Nanobody design against small ribosomal subunit protein bS20

The target is bS20, a protein of the small ribosomal subunit, here from an FCB group bacterium. The site is mostly helical, with many arginines and lysines alongside small and nonpolar residues.

Target sequence: MVREPRSPSARTAGRERRFPRFEKRELPVPTLKASKKSLRQARQRRIRNKGAMSTMRGAIKRVRQAGDGESARAALSSAISIIDRTVRKGVLHANTGSRYKSRLSRHVQKLG

Starting nanobody: EVQLVESGGGLVQAGGSLRLSCVASGIGSSLDFMAWYRQPPGNERDWVATIFDDYTFYADSVKGRFTVSRDNAKNTLYLQMNSLEPEDTATYYCWDFFKDIWGQGTLVTVSS

Backbone model:
């Protein structure tokens, strides 16, 4: 797959080397080049997000499978951190993250 | 300014072993939250393993055969791959969760 050698930051439009912004303002639809970059970035995010979700699910599973309260509390601390970071990266909605943390905390509390 | 460089790939017979390395360099690099992904020929990149602090997580397809570890003194992440099968043929990438950066990849080819 050929990758564009452009800067990873897309917030400046200088990467197109001409006056792309005013031409594109007449046509509010992205250019073909901008569309290809947007699709590639979305694919990369999807791939990254899939791994982050799998990691988070593994952390949740470790908490649920812990056999005693001490190991469960240690695993819970790690799972909470992973959930929080998954939310911060935009992979998981904050409300979902809060629900996961609440459920896991109650589970661990029942173990003593 | 942080860069990841994978190495250790090569050609190996089915049933064999390889140890991949991912060296992190640059100011502010850390190995606290790292992952391995792989991209089989003609397919999308897929998650393999994650290390977060002292916890490790594995995809079902590699659990029991692969081990992720790190050496903070050498700023290096490792993937020990045992009992390799042709389906493990892929380019392997390390990924830094905090910085959202990838290495360039190292090719592993497992022949039958």
């Amino acid at each position: 797959m050929v990758r564009e050698p452009r800067s990873p930051s897309a917030r400046t439009a200088g990467r197109e080397r001409r006056f792309p912004r005013f031409e594109k303002r007449e046509l509010p639809v992205p250019t073909l080049k901008a569309s290809k970059k947007s699709l590639r970035q979305a694919r990369q995010r999807r791939i990254r997000n899939k791994g982050a979700m799998s990691t988070m699910r593994g952390a949740i599973k470790r908490v649920r499978q812990a056999g005693d309260g001490e190991s469960a509390r240690a695993a819970l601390s790690s799972a909470i951190s992973i959930i929080d970071r998954t939310v911060r990266k935009g992979v998981l909605h904050a409300n979902t993250g809060s629900r996961y943390k609440s459920r896991l905390s109650r589970h661990v509390q029942k173990l003593g | 300014e942080v860069q990841l460089v994978e190495s250790g790939g090569g050609l190996v017979q089915a049933g064999g072993s390889l140890r991949l390395s991912c060296v992190a360099s640059g100011i502010g690099s850390s190995l606290d939250f790292m992952a391995w992904y792989r991209q089989p020929p003609g397919n999308e990149r897929d998650w393999v393993a994650t290390i977060f602090d002292d916890y490790t997580f594995y995809a079902d397809s590699v659990k029991g055969r692969f081990t992720v570890s790190r050496d903070n003194a050498k700023n290096t992440l490792y993937l020990q791959m045992n009992s390799l099968e042709p389906e493990d043929t892929a380019t392997y990438y390390c990924w830094d969760f905090f910085k959202d950066i990838w290495g360039q990849g190292t090719l592993v080819t497992v022949s039958s």

All structures and outcomes here come from computation, and none has been measured. Residues are numbered sequentially along each chain, without an antibody numbering scheme.

The site spans target residues R43 to R62 and S78 to V91. The starting nanobody meets the first stretch largely with its framework and CDR2, and the second with all three CDRs. Each variant carries one or two swaps in the binder and is compared with the parent, meaning the best design so far.

1. D54->S changes a CDR2 residue that has no steady contact with the target. The swap produces predicted binding about equivalent to the parent's. The serine makes no steady contact either, which probably explains the indifference. Elsewhere, binder Y37 adds a hydrogen bond to the backbone of target G51 and binder W102 meets target I47, without evident benefit. The parent stays.

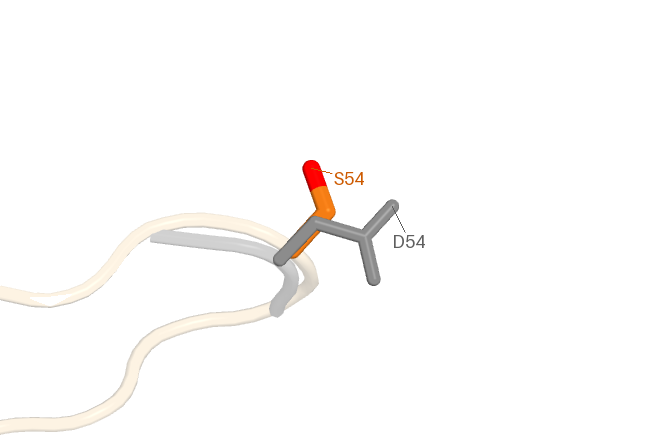
D54->S, with the old side chain in gray and the new one in orange; target residues, blue in these close-ups, are too distant to be drawn here. Here and below, any dashes link polar atoms that lie close in one sampled model; the text follows the consensus of the predictions, so the two can differ.

2. F52->W and F97->Y enlarge two rings: F52 in CDR2 lies against target S78, S81 and I82, and F97 in CDR3 against target R85 and K89. There is reason to expect that the pair makes binding far weaker. No reliable complex emerges, so there are no new contacts to inspect. The larger indole or the added hydroxyl may fit poorly, but the two cannot be separated. Neither is kept.

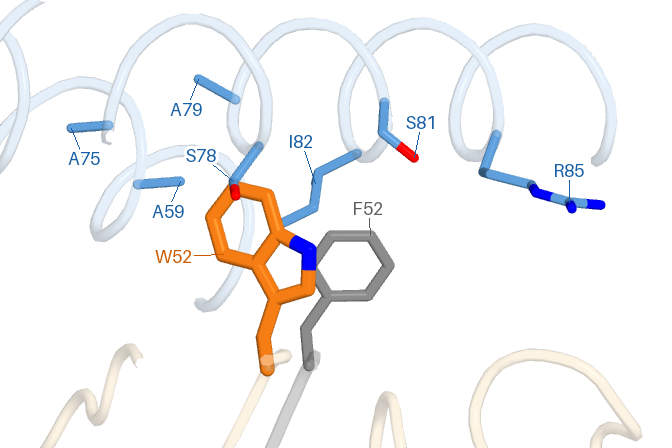
F52->W among target residues including S78, S81, I82 and R85.

3. F57->D puts a carboxylate in place of a CDR2 ring that covers target T55, G58, A59 and I82. This variant's predicted affinity sinks far below the parent's, and its placement becomes uncertain. Although the target is basic overall, this patch is uncharged, and aspartate would probably give up water there with little in return. The swap is dropped.

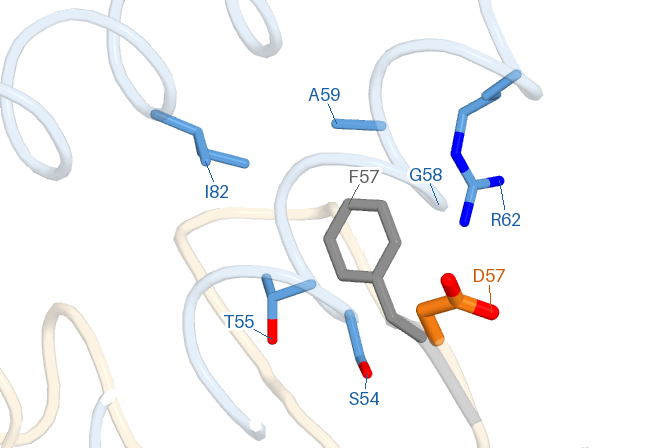
F57->D laid onto the parent's pose, near target T55, G58, A59, R62 and I82.

4. F57->A cuts the same side chain, over target T55, G58, A59 and I82, down to a methyl group. In the model, the binder underperforms the parent by a wide margin and has no dependable pose. Since alanine is neutral, the loss of nonpolar bulk seems sufficient to cause trouble. Glycine and alanine leave a shallow hollow on a helix, which a larger side chain can fill. F57 stays.

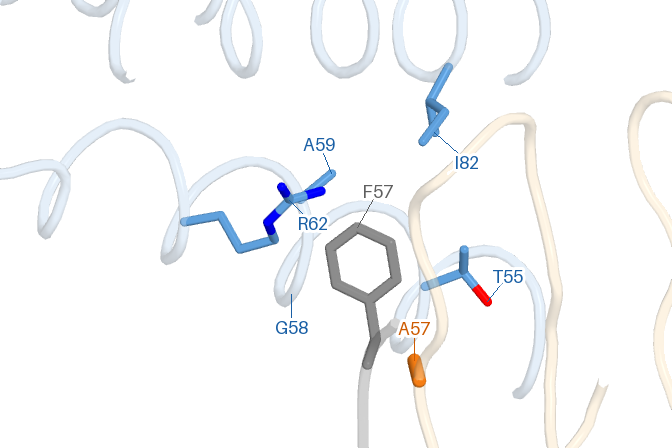
F57->A beside target T55, G58, A59, R62 and I82.

5. F33->R replaces a CDR1 ring resting on target I82 and R85, while F57->V shrinks the ring over target T55, G58, A59 and I82. The predicted outcome is little change in affinity. R33 retains only I82, and V57 only G58. The binder shifts, however: its F52 leaves target S81 and reaches target T55 and A59, and its D53 hydrogen-bonds to target S78, while its Y37 and Y55 each lose a hydrogen bond. F52 may be covering ground that F57 vacates, so this does not show that either swap is harmless alone. The parent stays.

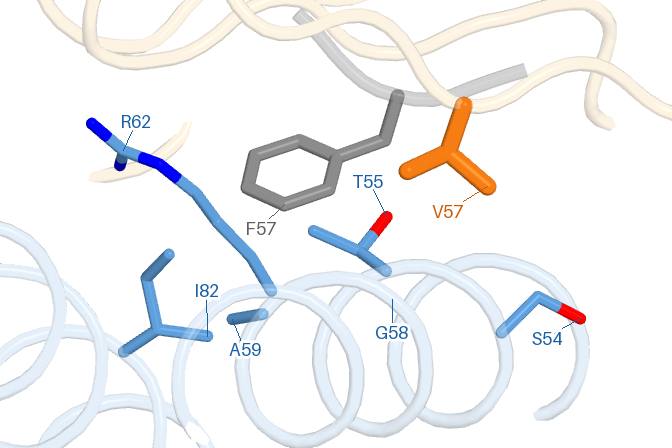
F57->V with target S54, T55, G58, A59, R62 and I82.

6. F52->I and F57->W redistribute bulk in CDR2, with less against target S78, S81 and I82 and more over target T55, G58, A59 and I82. Compared with the parent, the pair produces much looser predicted binding. The model cannot place the binder with confidence. Both rings share I82, so changing them together may disrupt one continuous nonpolar surface, though this variant cannot apportion the loss. Both swaps are dropped.

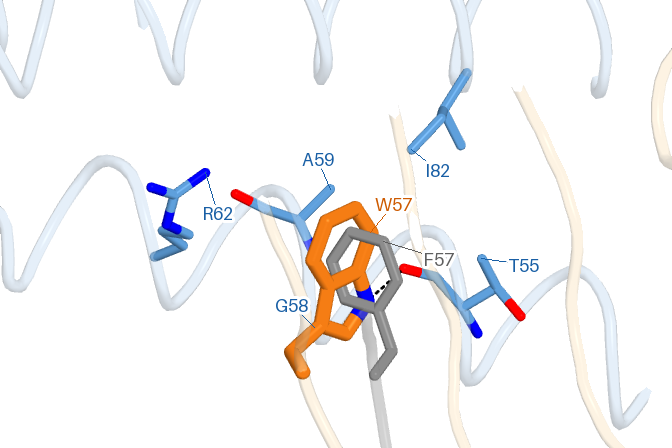
F57->W near target T55, G58, A59, R62 and I82.

7. F97->T sets a small polar residue where the ring lies along target R85 and K89. The swap is expected to make binding far weaker, and no trustworthy pose is found. Arginine and lysine have long aliphatic stems that a flat ring can rest on, and threonine probably offers too little surface. The ring may also help shape CDR3. F97 stays.

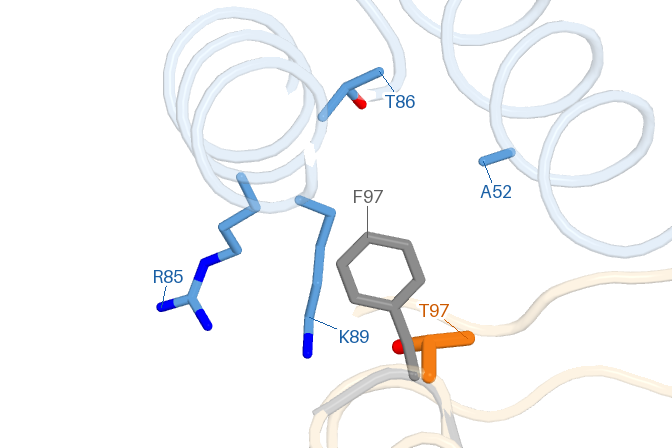
F97->T laid onto the parent's pose, near target A52, R85, T86 and K89.

8. F57->I changes the ring over target T55, G58, A59 and I82. F98->L changes a CDR3 residue that touches target R85 and whose backbone hydrogen-bonds to target K89. The variant's predicted affinity falls below the parent's. I57 holds only T55 and G58, L98 merely grazes R85, and the binder shifts, its Y55 losing a hydrogen bond to the backbone of target A74. Thinner packing is a plausible cause, but neither swap is isolated. The parent stays.

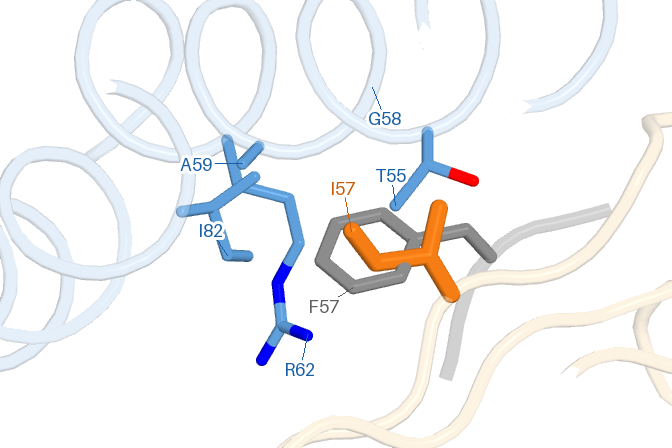
F57->I beside target T55, G58, A59, R62 and I82.

9. F52->I now appears alone, at the ring facing target S78, S81 and I82. The modelled binder does far worse than the parent and has no reliable placement. This swap could therefore account for the loss in variant 6, leaving the effect of W57 unknown. Nonpolar character alone seems insufficient at this position, and the flat shape and reach of phenylalanine probably matter. F52 stays.

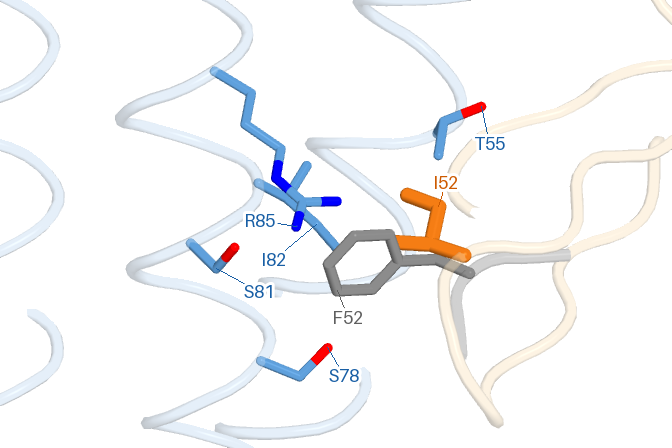
F52->I with target T55, S78, S81, I82 and R85.

10. D100->W replaces a CDR3 aspartate that touches target R48 and forms a salt bridge with it. The predicted outcome is a gain of affinity. W100 keeps contact with R48 and extends to target K89 and V91. Binder F97 and F98 lose their contacts with K89, while binder Y55 picks up target A75. An indole spanning two basic side chains and a valine probably offers more than an exposed salt bridge, which competes with water. This variant becomes the parent.

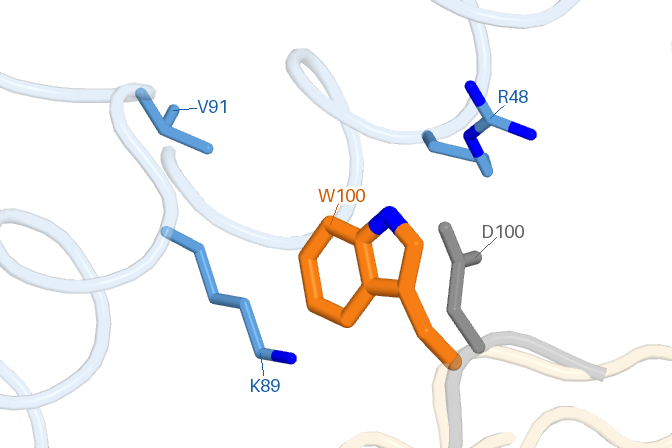
D100->W among target R48, K89 and V91.

11. F97->L alters a ring that, in the new parent, sits against target A52. The swap produces much looser predicted binding, with no convincing pose. The single contact does not explain so large an effect. Taken with the threonine result, it suggests that the ring's shape matters, perhaps for supporting CDR3 as well as for meeting the target. The swap is dropped.

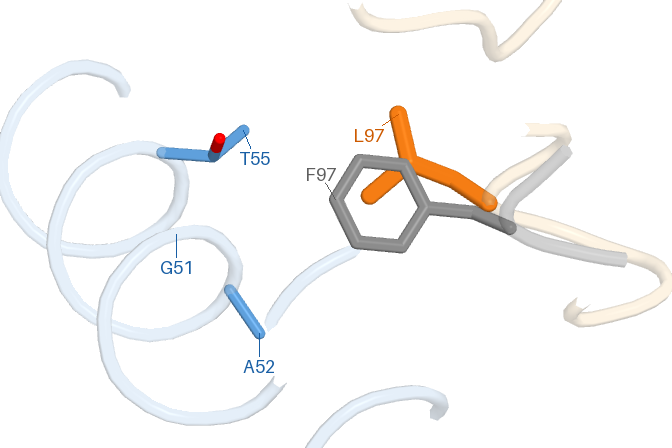
F97->L near target G51, A52 and T55.

12. D32->E lengthens a CDR1 residue with no steady target contact. Y55->I replaces a CDR2 tyrosine that touches target R62, A75 and S78 and hydrogen-bonds to the backbone of target A74 and A75. There is reason to expect that the pair makes binding stronger. Yet E32 finds no steady partner, I55 touches only R62, and the backbone of binder T56 loses its hydrogen bond to R62. The contacts do not explain the gain, and neither swap can take sole credit. Both pass into the new parent.

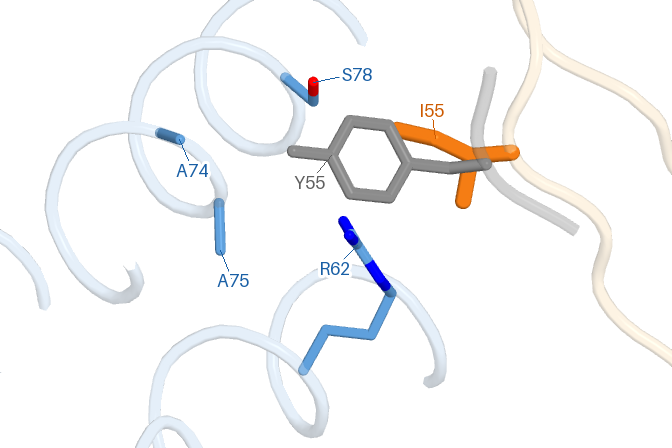
Y55->I beside target R62, A74, A75 and S78.

13. F33->L changes the ring now lying on target T55, I82 and R85, and I55->Y restores tyrosine where isoleucine touches target R62. Predicted affinity sinks far below the parent's, and the pose becomes uncertain. Earlier parents hold a pose with Y55, which casts suspicion on L33. However, variant 5 tolerates arginine at 33 in another setting, and neither swap is tested alone here. The parent stays.

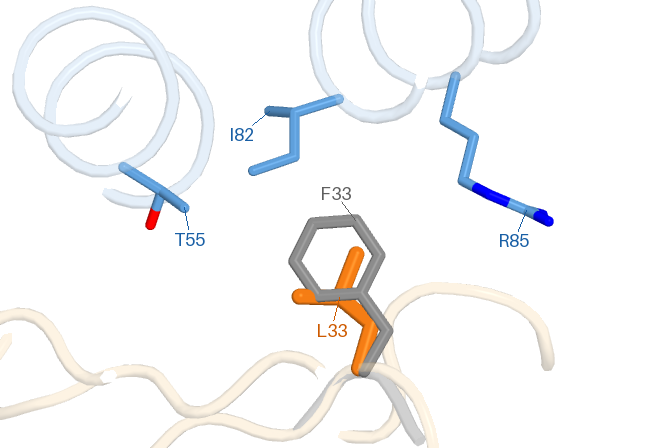
F33->L laid onto the parent's pose, near target T55, I82 and R85.

14. F98->D puts an acid in place of the CDR3 ring that touches target R85. In the model, the binder outperforms the parent. D98 forms a salt bridge with R85, and its backbone regains the hydrogen bond to target K89. Binder E32 also pairs with R85, and binder F52 now touches it. Unlike the aspartate at 57, this one has a direct cationic partner, which probably explains the benefit. The variant becomes the parent.

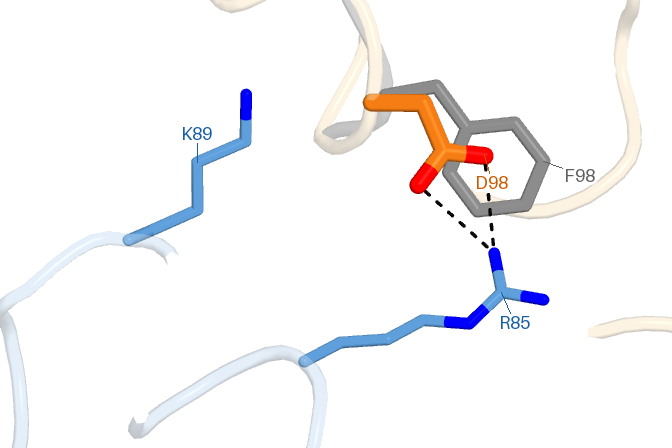
F98->D with target R85 and K89.

15. I55->F returns a ring to the position where isoleucine touches only target R62. The predicted outcome is essentially unchanged affinity. F55 adds target A75 and S78, and the backbone of binder T56 recovers its hydrogen bond to R62. Extra contact at this edge of the site apparently brings little. I55 stays.

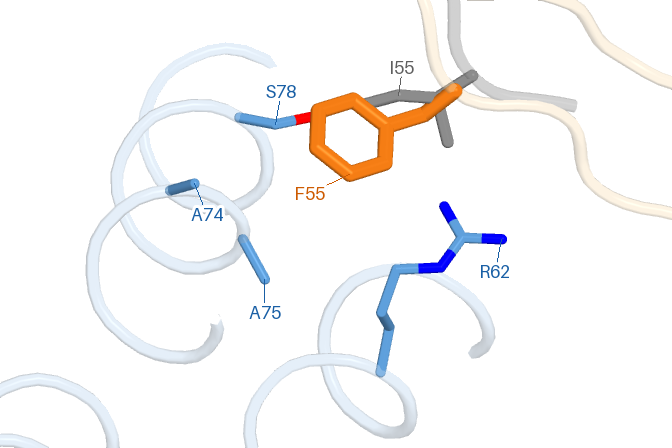
I55->F near target R62, A74, A75 and S78.

16. T50->S removes a methyl group from a CDR2 residue that touches and hydrogen-bonds to target T55. Compared with the parent, it produces roughly equivalent predicted binding. S50 preserves both interactions, and binder D46 settles against target K50. The hydroxyl is common to both residues, so the methyl seems dispensable. T50 stays.

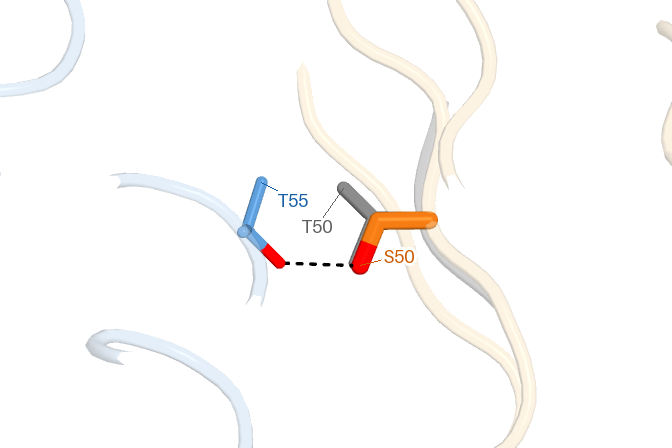
T50->S beside target T55.

17. E32->K reverses the charge of a residue that forms a salt bridge with target R85. The swap is expected to make binding neither clearly stronger nor weaker. K32 lies against R85 despite their like charges. The salt bridge from position 32 therefore seems to contribute little, perhaps because it is exposed and binder D98 already pairs with the arginine. E32 stays.

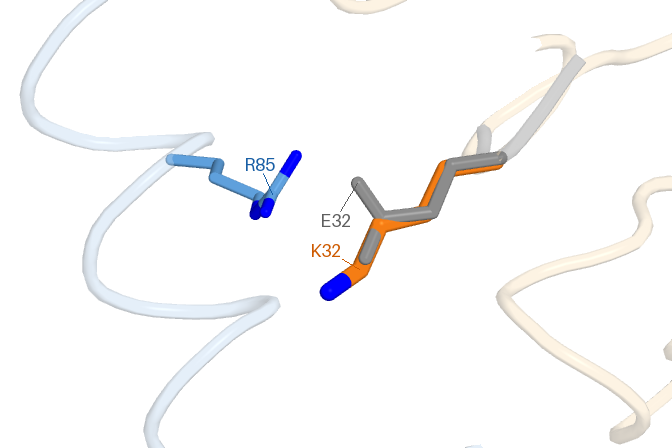
E32->K next to target R85.

18. W95->Q replaces a CDR3 indole that rests on target R48. The variant's predicted affinity stays about level with the parent's. Q95 only brushes R48, but binder Y37 moves against it and binder F97 reaches target R85 and K89. Meanwhile binder W102 loses target I47 and R48, and binder F57 loses target R62. These gains and losses may roughly cancel. The parent stays.

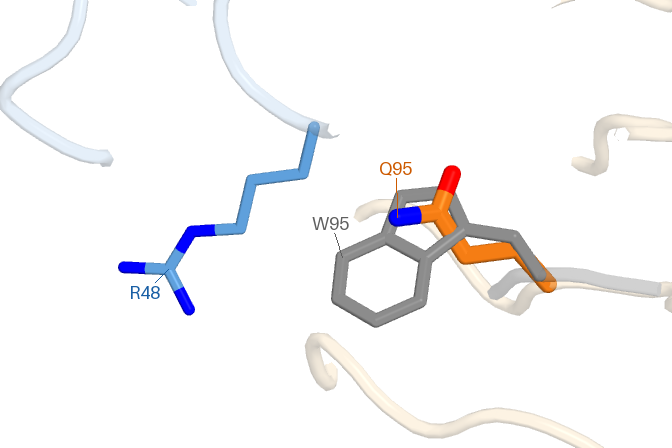
W95->Q beside target R48.

The best design overall is variant 14, which carries D32->E, Y55->I, F98->D and D100->W. It is predicted to bind far better than the starting nanobody, and its interface is modelled with confidence.

Final nanobody: EVQLVESGGGLVQAGGSLRLSCVASGIGSSLEFMAWYRQPPGNERDWVATIFDDITFYADSVKGRFTVSRDNAKNTLYLQMNSLEPEDTATYYCWDFDKWIWGQGTLVTVSS

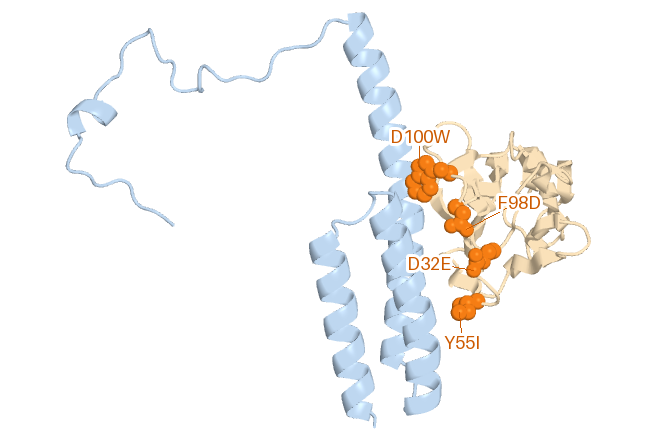
The whole final complex, with the target in pale blue, the binder in pale orange and the side chains that differ from the start as orange spheres.

Against this target, the predictions favor phenylalanines at binder positions 52, 57 and 97. The first two flank target I82, with F52 along S78 and S81 and F57 over T55, G58 and A59, while F97 sits at target G51 and A52. Binder F33 also meets I82 and is prudent to retain, though it is never changed alone. In CDR3, the predictions favor tryptophan at 100, spanning target R48, K89 and V91, and aspartate at 98, paired with target R85.

The binder's framework supplies Y37 and W47 around target G51, E44 opposite target R43 and R46, and D46 opposite target K50, but these positions remain untested. Binder positions 32, 50, 54, 55 and 95 each accept at least one alternative with little predicted change.

The swaps to avoid, on these predictions, are aspartate or alanine at 57, isoleucine at 52, and threonine or leucine at 97. The target's positive charge is no reason to add acids everywhere: the models favor a carboxylate at one spot beside R85, and aromatic surface over the uncharged helix faces and across R48, K89 and V91.